The target is a DUF2283 domain-containing protein from an unclassified Methylobacterium.

Target sequence: MPKHYCLDPHDPYAEQEVLVEFQPTAAGLILISAIDECDEDILPDLVDAQCDDLRCELAMACRTTNGSGQLPGTTATPAG

Starting nanobody, numbered sequentially rather than by an antibody scheme: QVQLQESGGGLEQAGDSLRLSCAASGLTADYYVDGWFRQAPGKEREFVAYIRNSSGRTYYTNSVKGRFTISRDNAKNTVYLQMNSLKPEDTAVYYCARVEFDDYFNIDGLTDYWGQGTQVTVSS

This is the structural model for those sequences.
Amino acid sequence: MPKHYCLDPHDPYAEQEVLVEFQPTAAGLILISAIDECDEDILPDLVDAQCDDLRCELAMACRTTNGSGQLPGTTATPAG
Amino acid sequence: QVQLQESGGGLEQAGDSLRLSCAASGLTADYYVDGWFRQAPGKEREFVAYIRNSSGRTYYTNSVKGRFTISRDNAKNTVYLQMNSLKPEDTAVYYCARVEFDDYFNIDGLTDYWGQGTQVTVSS
């Protein structure tokens, strides 16, 4: 059910997005689909490293939206 | 256990360029990003850019896209922020950060490490 726009792993300019459907679980983030701007699900075409990039991006975003979620740097005090 | 040290800040004119460096030391997790965040006087700290350690994939806040470039030199364990076409609104303390993830990318498993910050001032 939850969906979030992430950067398309195949876009060299980091401007195109994919809409990622995912499920947070106790065992981590399960990726369900990744729909590109052509309405195609590219998830089966991604290698593990690209899936991990999506999971990383989703974890950063979910941290922000879960009420404990502050962007990295908005809640942390600088060292020193 | 990760220590971060920024350098390269200074006073610049609008339109100029500046390069920030962040040297990292200490033990590292398998999954992390290195990034830059900034805080202008009287404002909250905001995300600027980060780079994924394994893939090298980069991410930018919209206000810096096309002007700033983040990169990493793995041999030196150092991340850089190349800041071109500087504007007065870029004036801030810039903090280097590392965000580590657990093996499962749990949203509650993120750990932040921060540098001390380096001042960038851009006059018009």
């Amino acid at each position: 059910m939850p969906k979030h726009y992430c950067l398309d792993p195949h876009d060299p300019y980091a401007e195109q997005e994919v809409l990622v459907e995912f499920q947070p679980t106790a065992a981590g983030l399960i990726l369900i689909s990744a729909i590109d701007e052509c309405d195609e699900d590219i998830l089966p075409d991604l290698v593990d490293a690209q899936c991990d990039d999506l999971r990383c991006e989703l974890a950063m975003a979910c941290r922000t939206t879960n009420g404990s979620g502050q962007l990295p740097g908005t809640t942390a005090t600088p060292a020193g | 256990q990760v220590q971060l040290q920024e350098s390269g800040g200074g006073l610049e004119q609008a339109g100029d360029s500046l390069r920030l460096s962040c040297a990292a030391s200490g033990l590292t997790a398998d999954y992390y990003v290195d990034g830059w965040f900034r805080q202008a006087p009287g404002k909250e700290r905001e995300f600027v850019a980060y780079i994924r350690n394994s893939s090298g994939r980069t991410y930018y806040t919209n206000s810096v896209k096309g002007r700033f470039t983040i990169s990493r030199d793995n041999a030196k364990n150092t991340v850089y922020l190349q800041m071109n076409s500087l504007k007065p609104e870029d004036t801030a303390v810039y903090y280097c950060a590392r965000v580590e993830f657990d093996d499962y990318f749990n949203i509650d498993g993120l750990t932040d490490y921060w540098g001390q910050g380096t001042q960038v001032t851009v006059s018009s």

All structures, and all gains or losses in binding, are computed rather than measured.

## Mutant 1: L110I

Q: Is the L110I mutant predicted to bind better or worse than the starting design, our first template?

A: Worse; predicted binding drops. In CDR3, L110 rests against target A59 and R63. The mutant cannot be placed reliably on the target, so no contacts are available to explain the drop. The template is unchanged.

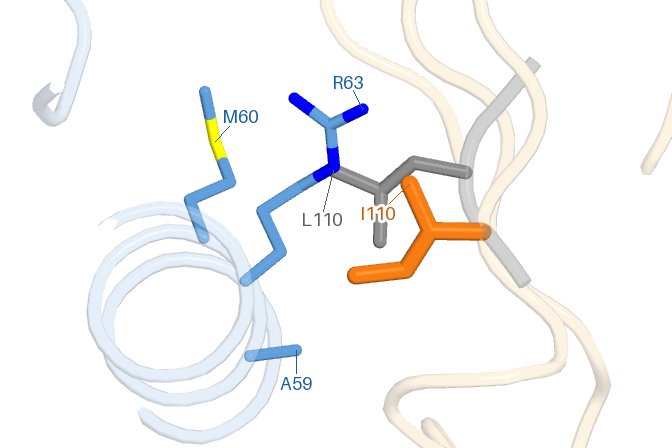
L110I, with the old side chain gray, the new one orange, and target A59, M60 and R63 blue. These views use one predicted model apiece and draw its polar contacts as dashes; the description keeps to bonds found in a majority of the models.

## Mutant 2: R52F and I107P

Q: If you tried R52F with I107P, what would you anticipate?

A: A predicted improvement. In CDR2, R52 forms a salt bridge with target D53 and touches C56, whereas phenylalanine lies against D53, C56 and E57. In CDR3, position 107 trades target A59 for R63 while keeping C62. The binder shifts, bringing its V33 against target C56, its Y104 against G28, and its S54 into a hydrogen bond with D53. A flat ring may suit this helix surface, but neither mutation can be credited alone. Both enter the template.

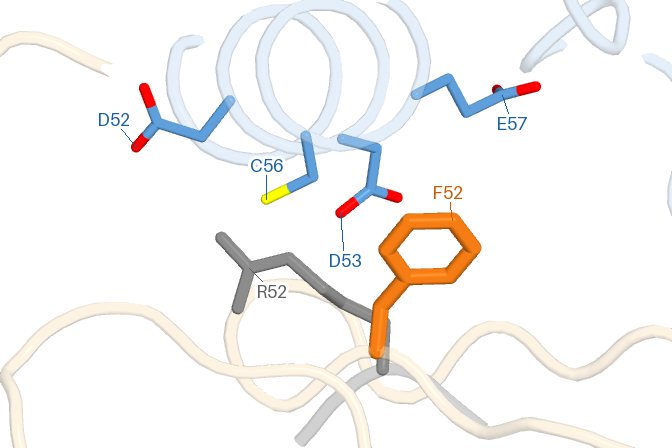
R52F beside target D52, D53, C56 and E57.

## Mutant 3: Y104T and P107G

Q: Do Y104T and P107G together damage predicted binding?

A: They do, severely. In the template, Y104 covers target loop residues A27 and G28, while P107 meets C62 and R63. The mutant has no dependable pose. Losing an aromatic ring, loosening the CDR3 backbone, or both could be responsible. Neither mutation is kept.

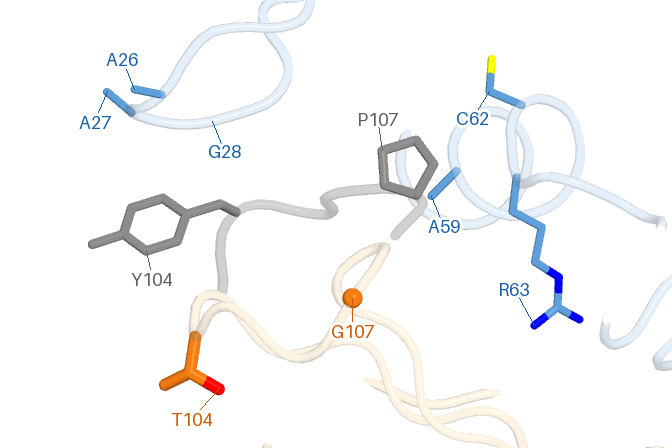
Y104T and P107G laid onto the template's pose, near target A27, G28, C62 and R63.

## Mutant 4: F52I

Q: Before ordering F52I, should I expect better or worse binding than the template's?

A: Worse; predicted binding falls. Isoleucine retains target C56 and E57 but loses the ring's contact with D53. As the pose shifts, binder S55 loses its hydrogen bond to D53, and binder R57 packs against target L7 instead of P9. A branched chain seems a poor substitute for a flat ring. F52 stays.

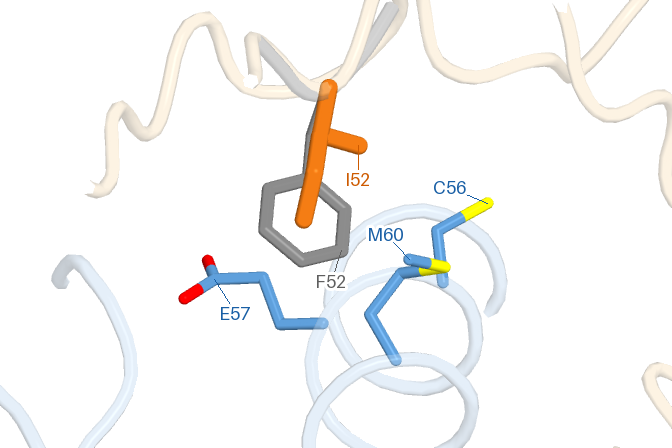
F52I near target C56, E57 and M60, with the old binder laid onto the new pose.

## Mutant 5: F52N

Q: What would you expect from F52N?

A: A decline in modelled binding. Asparagine hydrogen-bonds to target D53 but gives up the packing along D53, C56 and E57. The binder moves, and its S54 loses its own bond to D53. The new polar contact apparently cannot replace the ring's coverage, so F52 remains.

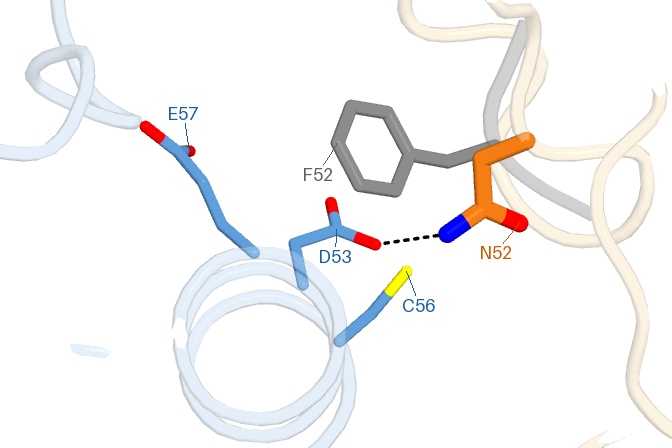
F52N beside target D53, C56 and E57.

## Mutant 6: D112W

Q: Is D112W predicted to harm binding?

A: Yes, predicted binding suffers greatly. D112 in CDR3 forms a salt bridge with target R63 and touches L71. Tryptophan reaches target T75 and A76 instead, and binder V99 comes off M60. The added bulk probably cannot make up for the lost charge pair. The template keeps D112.

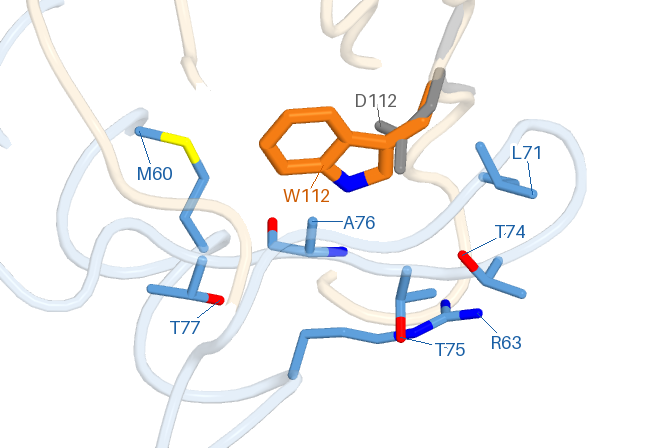
D112W among target M60, R63, L71, T75 and A76.

## Mutant 7: F52Y

Q: Should the F52Y mutant bind better or worse than the template?

A: Neither; the prediction is about the same. Tyrosine still lies against target D53 and C56, though no longer E57. Set beside isoleucine and asparagine, this suggests that the aromatic ring matters and the hydroxyl adds little. F52 is retained.

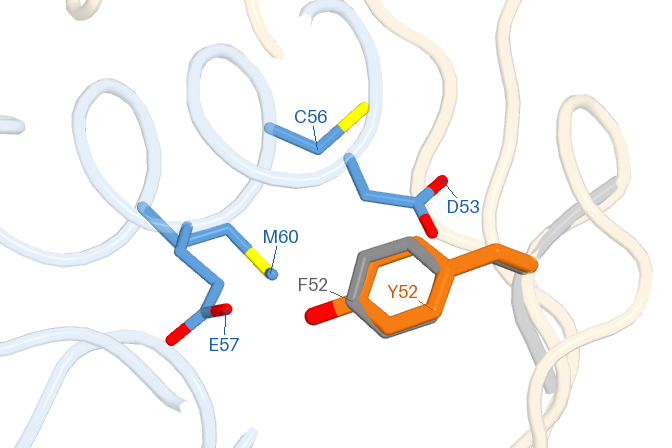
F52Y beside target D53, C56, E57 and M60.

## Mutant 8: F105E

Q: If you tried F105E, what outcome would you expect?

A: A steep predicted decline. F105 in CDR3 nestles against target L29, D52, R55 and C56, and no reliable pose emerges with glutamate. Despite the nearby positive charge of R55, this patch appears to prefer a large nonpolar face, and target D52 may repel an acid. The mutation is dropped.

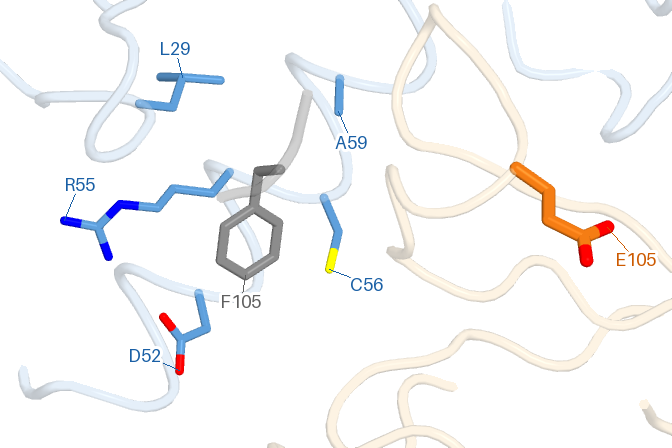
F105E laid onto the template's pose, near target L29, D52, R55 and C56.

## Mutant 9: F105H

Q: Does F105H damage modelled binding?

A: It does, badly. Histidine keeps target R55 and C56 but loses L29 and D52. Elsewhere, binder P107 gains target A59, while V33 leaves C56. Having a ring is apparently not enough, as histidine is smaller and more polar than phenylalanine. F105 stays.

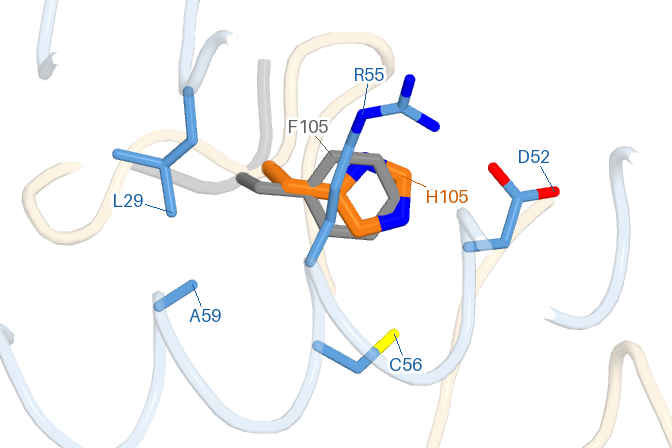
F105H among target L29, D52, R55, C56 and A59.

## Mutant 10: F52L and L110M

Q: If I order F52L with L110M, is binding expected to be better or worse?

A: Far worse, by prediction. Leucine at 52 holds target D53 but loses C56 and E57. Methionine only grazes target A59 and R63, where L110 packs against both and M60. The pose also shifts. Packing thins at both sites, so the blame cannot be divided, and neither mutation is kept.

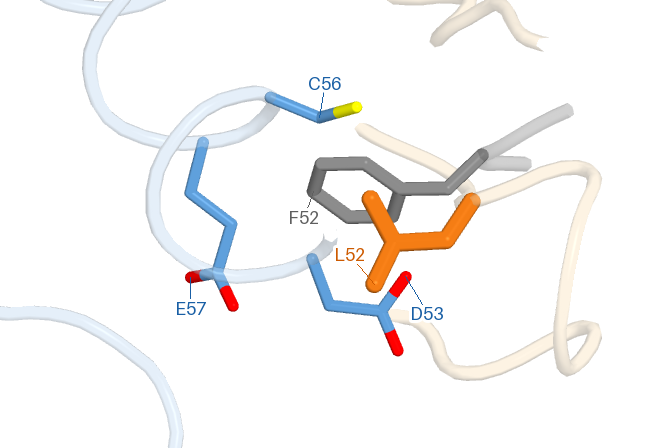
F52L beside target D53, C56 and E57.

## Mutant 11: L110I

Q: What would you anticipate from L110I on the current template?

A: An improvement in predicted binding. Isoleucine meets target A59, M60 and R63 just as leucine does, so the contacts do not explain the gain. The same mutation fares worse in the starting design, which suggests that R52F and I107P, with their shifted pose, alter the shape that fits here. L110I joins the template.

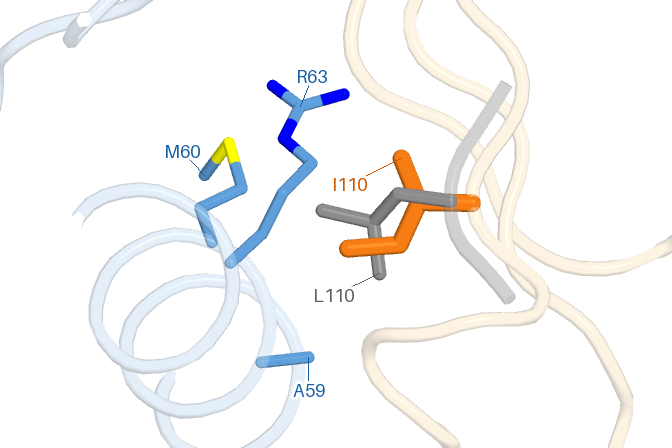
L110I beside target A59, M60 and R63.

## Mutant 12: I110G

Q: Is I110G expected to hurt binding?

A: Yes; computed binding falls sharply. Glycine gives up isoleucine's packing against target A59, M60 and R63, and merely brushes R63. Binder E100 and F101 pick up contacts with that arginine, but these seem unable to replace a hydrophobic side chain. I110 stays.

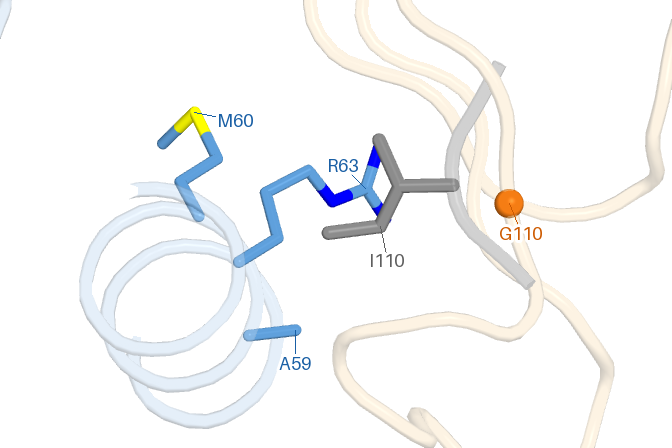
I110G beside target A59, M60 and R63.

## Mutant 13: V33I

Q: Is the V33I mutant predicted to bind better or worse than the template?

A: Better; predicted binding improves. V33 in CDR1 packs against target C56, whereas isoleucine only skims C56 and M60. Binder F52 loses C56, but binder Y59 gains target T74, and A97 and D112 gain L71. The benefit may be indirect, with the larger side chain settling the binder against that target loop. V33I enters the template.

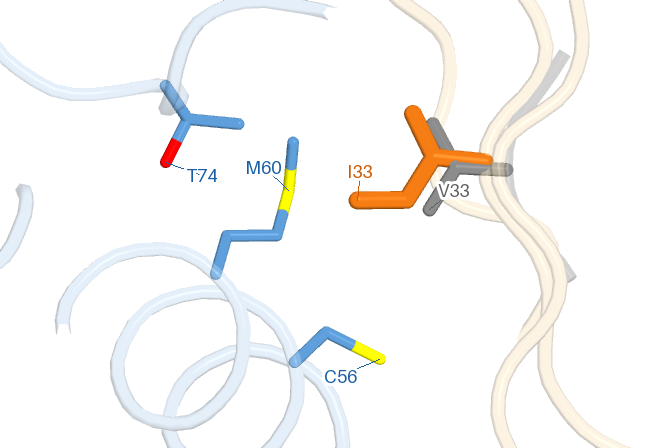
V33I with target C56, M60 and T74.

## Mutant 14: F105Q

Q: What outcome would you expect from F105Q?

A: A large predicted decline. F105 now sits against target L29, R55 and C56, and the mutant yields no trustworthy pose. Glutamine is neutral, so charge alone is unlikely to explain the earlier glutamate result. Every replacement tried here removes a large hydrophobic ring, the likelier cause. F105 is retained.

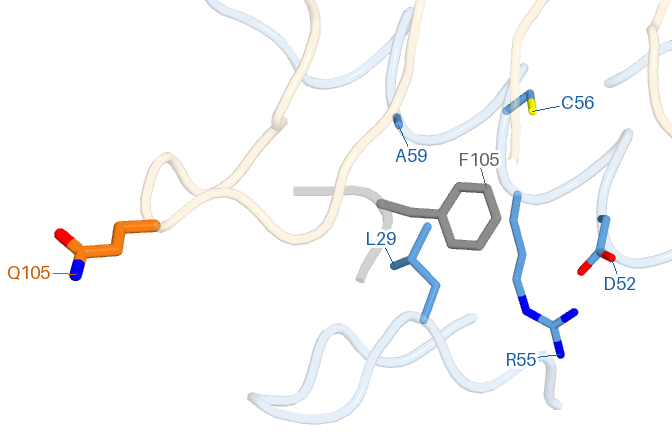
F105Q laid onto the template's pose, near target L29, R55 and C56.

## Mutant 15: Y59F

Q: Does Y59F damage predicted binding?

A: It doesn't; predicted binding is stable. Y59 in CDR2 lies against target L7, A14 and T74 and hydrogen-bonds to the T74 backbone. Phenylalanine loses the bond but preserves the packing, suggesting that the ring does most of the work. With no gain, the template keeps Y59.

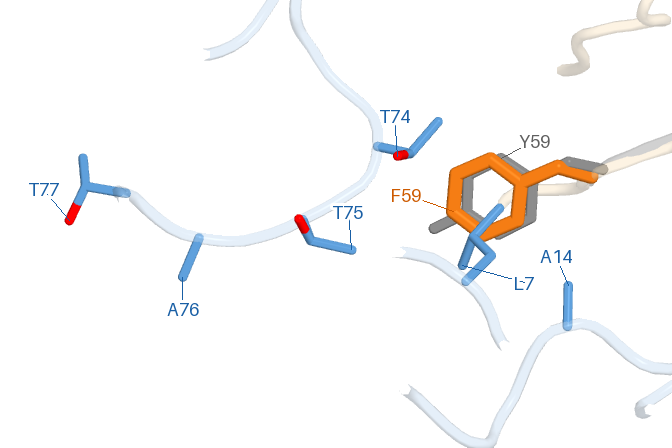
Y59F among target L7, A14 and T74.

## Mutant 16: S55I

Q: Before ordering S55I, should I expect better or worse binding?

A: Worse; modelled binding drops. S55 in CDR2 touches target A49 and hydrogen-bonds to D53, while isoleucine makes only glancing contact with A49, Q50 and D53. The pose shifts, and although binder S54 and R57 gain hydrogen bonds, Y59 and A97 lose their packing against target T74 and L71. A small polar residue probably suits this acidic spot better. S55 stays.

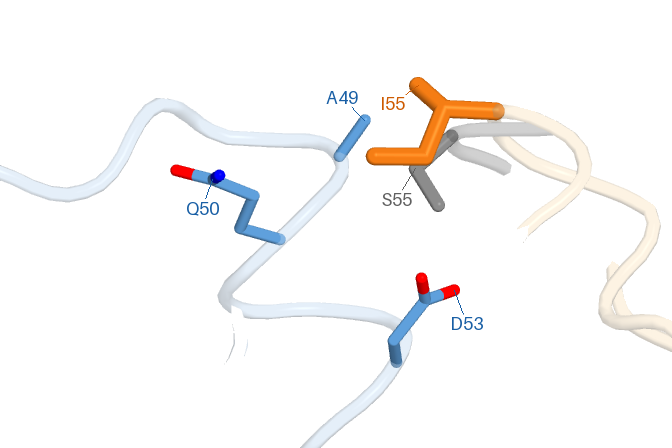
S55I beside target A49, Q50 and D53.

## Mutant 17: R57S and A97P

Q: If you tried R57S with A97P, what would you anticipate?

A: A predicted decline. R57 in CDR2 hydrogen-bonds to the backbone of target D8 and D11 and leans on P9, whereas the short serine only brushes D53. A97 in CDR3 touches target L71, but proline finds no lasting contact. Either loss could matter, and neither mutation is carried forward.

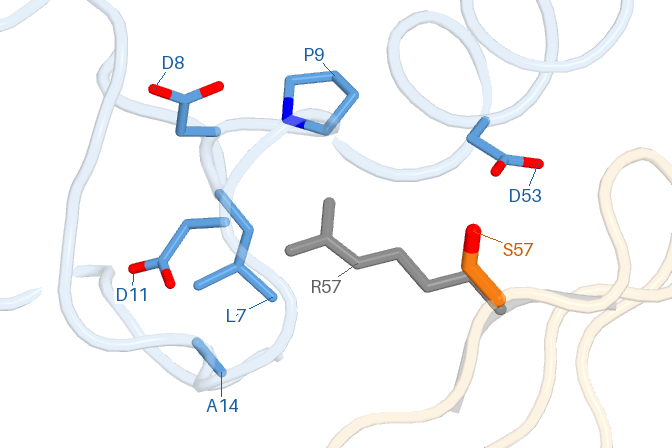
R57S with target D8, P9, D11 and D53.

## Mutant 18: S54G

Q: Is S54G predicted to harm binding?

A: It is; computed binding suffers. S54 in CDR2 rests against target A49, which glycine hardly reaches. That weaker contact, or a more flexible loop, may account for the drop. S54 is kept.

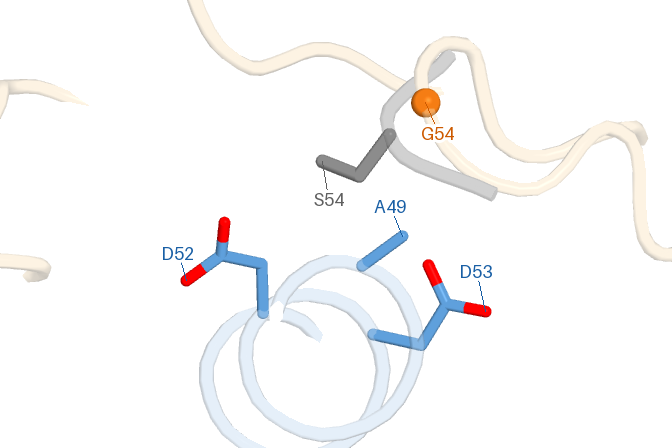
S54G beside target A49, D52 and D53.

## What the target wants

The best design is mutant 13, which carries V33I, R52F, I107P and L110I and is predicted to bind far better than the starting nanobody.

Final sequence: QVQLQESGGGLEQAGDSLRLSCAASGLTADYYIDGWFRQAPGKEREFVAYIFNSSGRTYYTNSVKGRFTISRDNAKNTVYLQMNSLKPEDTAVYYCARVEFDDYFNPDGITDYWGQGTQVTVSS

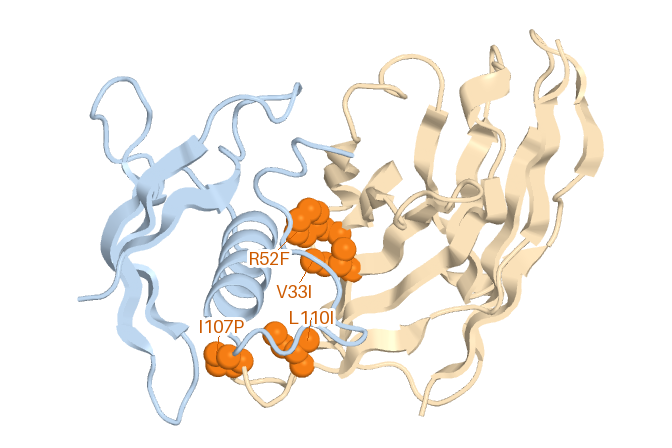
The final complex, with the target pale blue, the binder pale orange and the mutated side chains as orange spheres.

The predictions favor aromatic and hydrophobic cover along the target from D52 to R63. Binder position 52 does best with phenylalanine or tyrosine, and 105 with phenylalanine against target L29, R55 and C56. Position 110 calls for a branched hydrophobic side chain over target A59, M60 and R63, with isoleucine preferred only once F52 and P107 are present. Binder F101 and P107 extend this cover, and isoleucine is favored over valine at 33.

Around that core, the favored design pairs binder D112 with target R63, keeps serines at 54 and 55 near target A49 and D53, and uses R57 to reach the backbone of target D8 and D11, though that arginine is never tested alone. Either tyrosine or phenylalanine serves at binder position 59.

The predictions argue against polar replacements at 105, nonaromatic ones at 52, glycine at 54 or 110, and bulky hydrophobic residues in place of the binder's S55 or D112.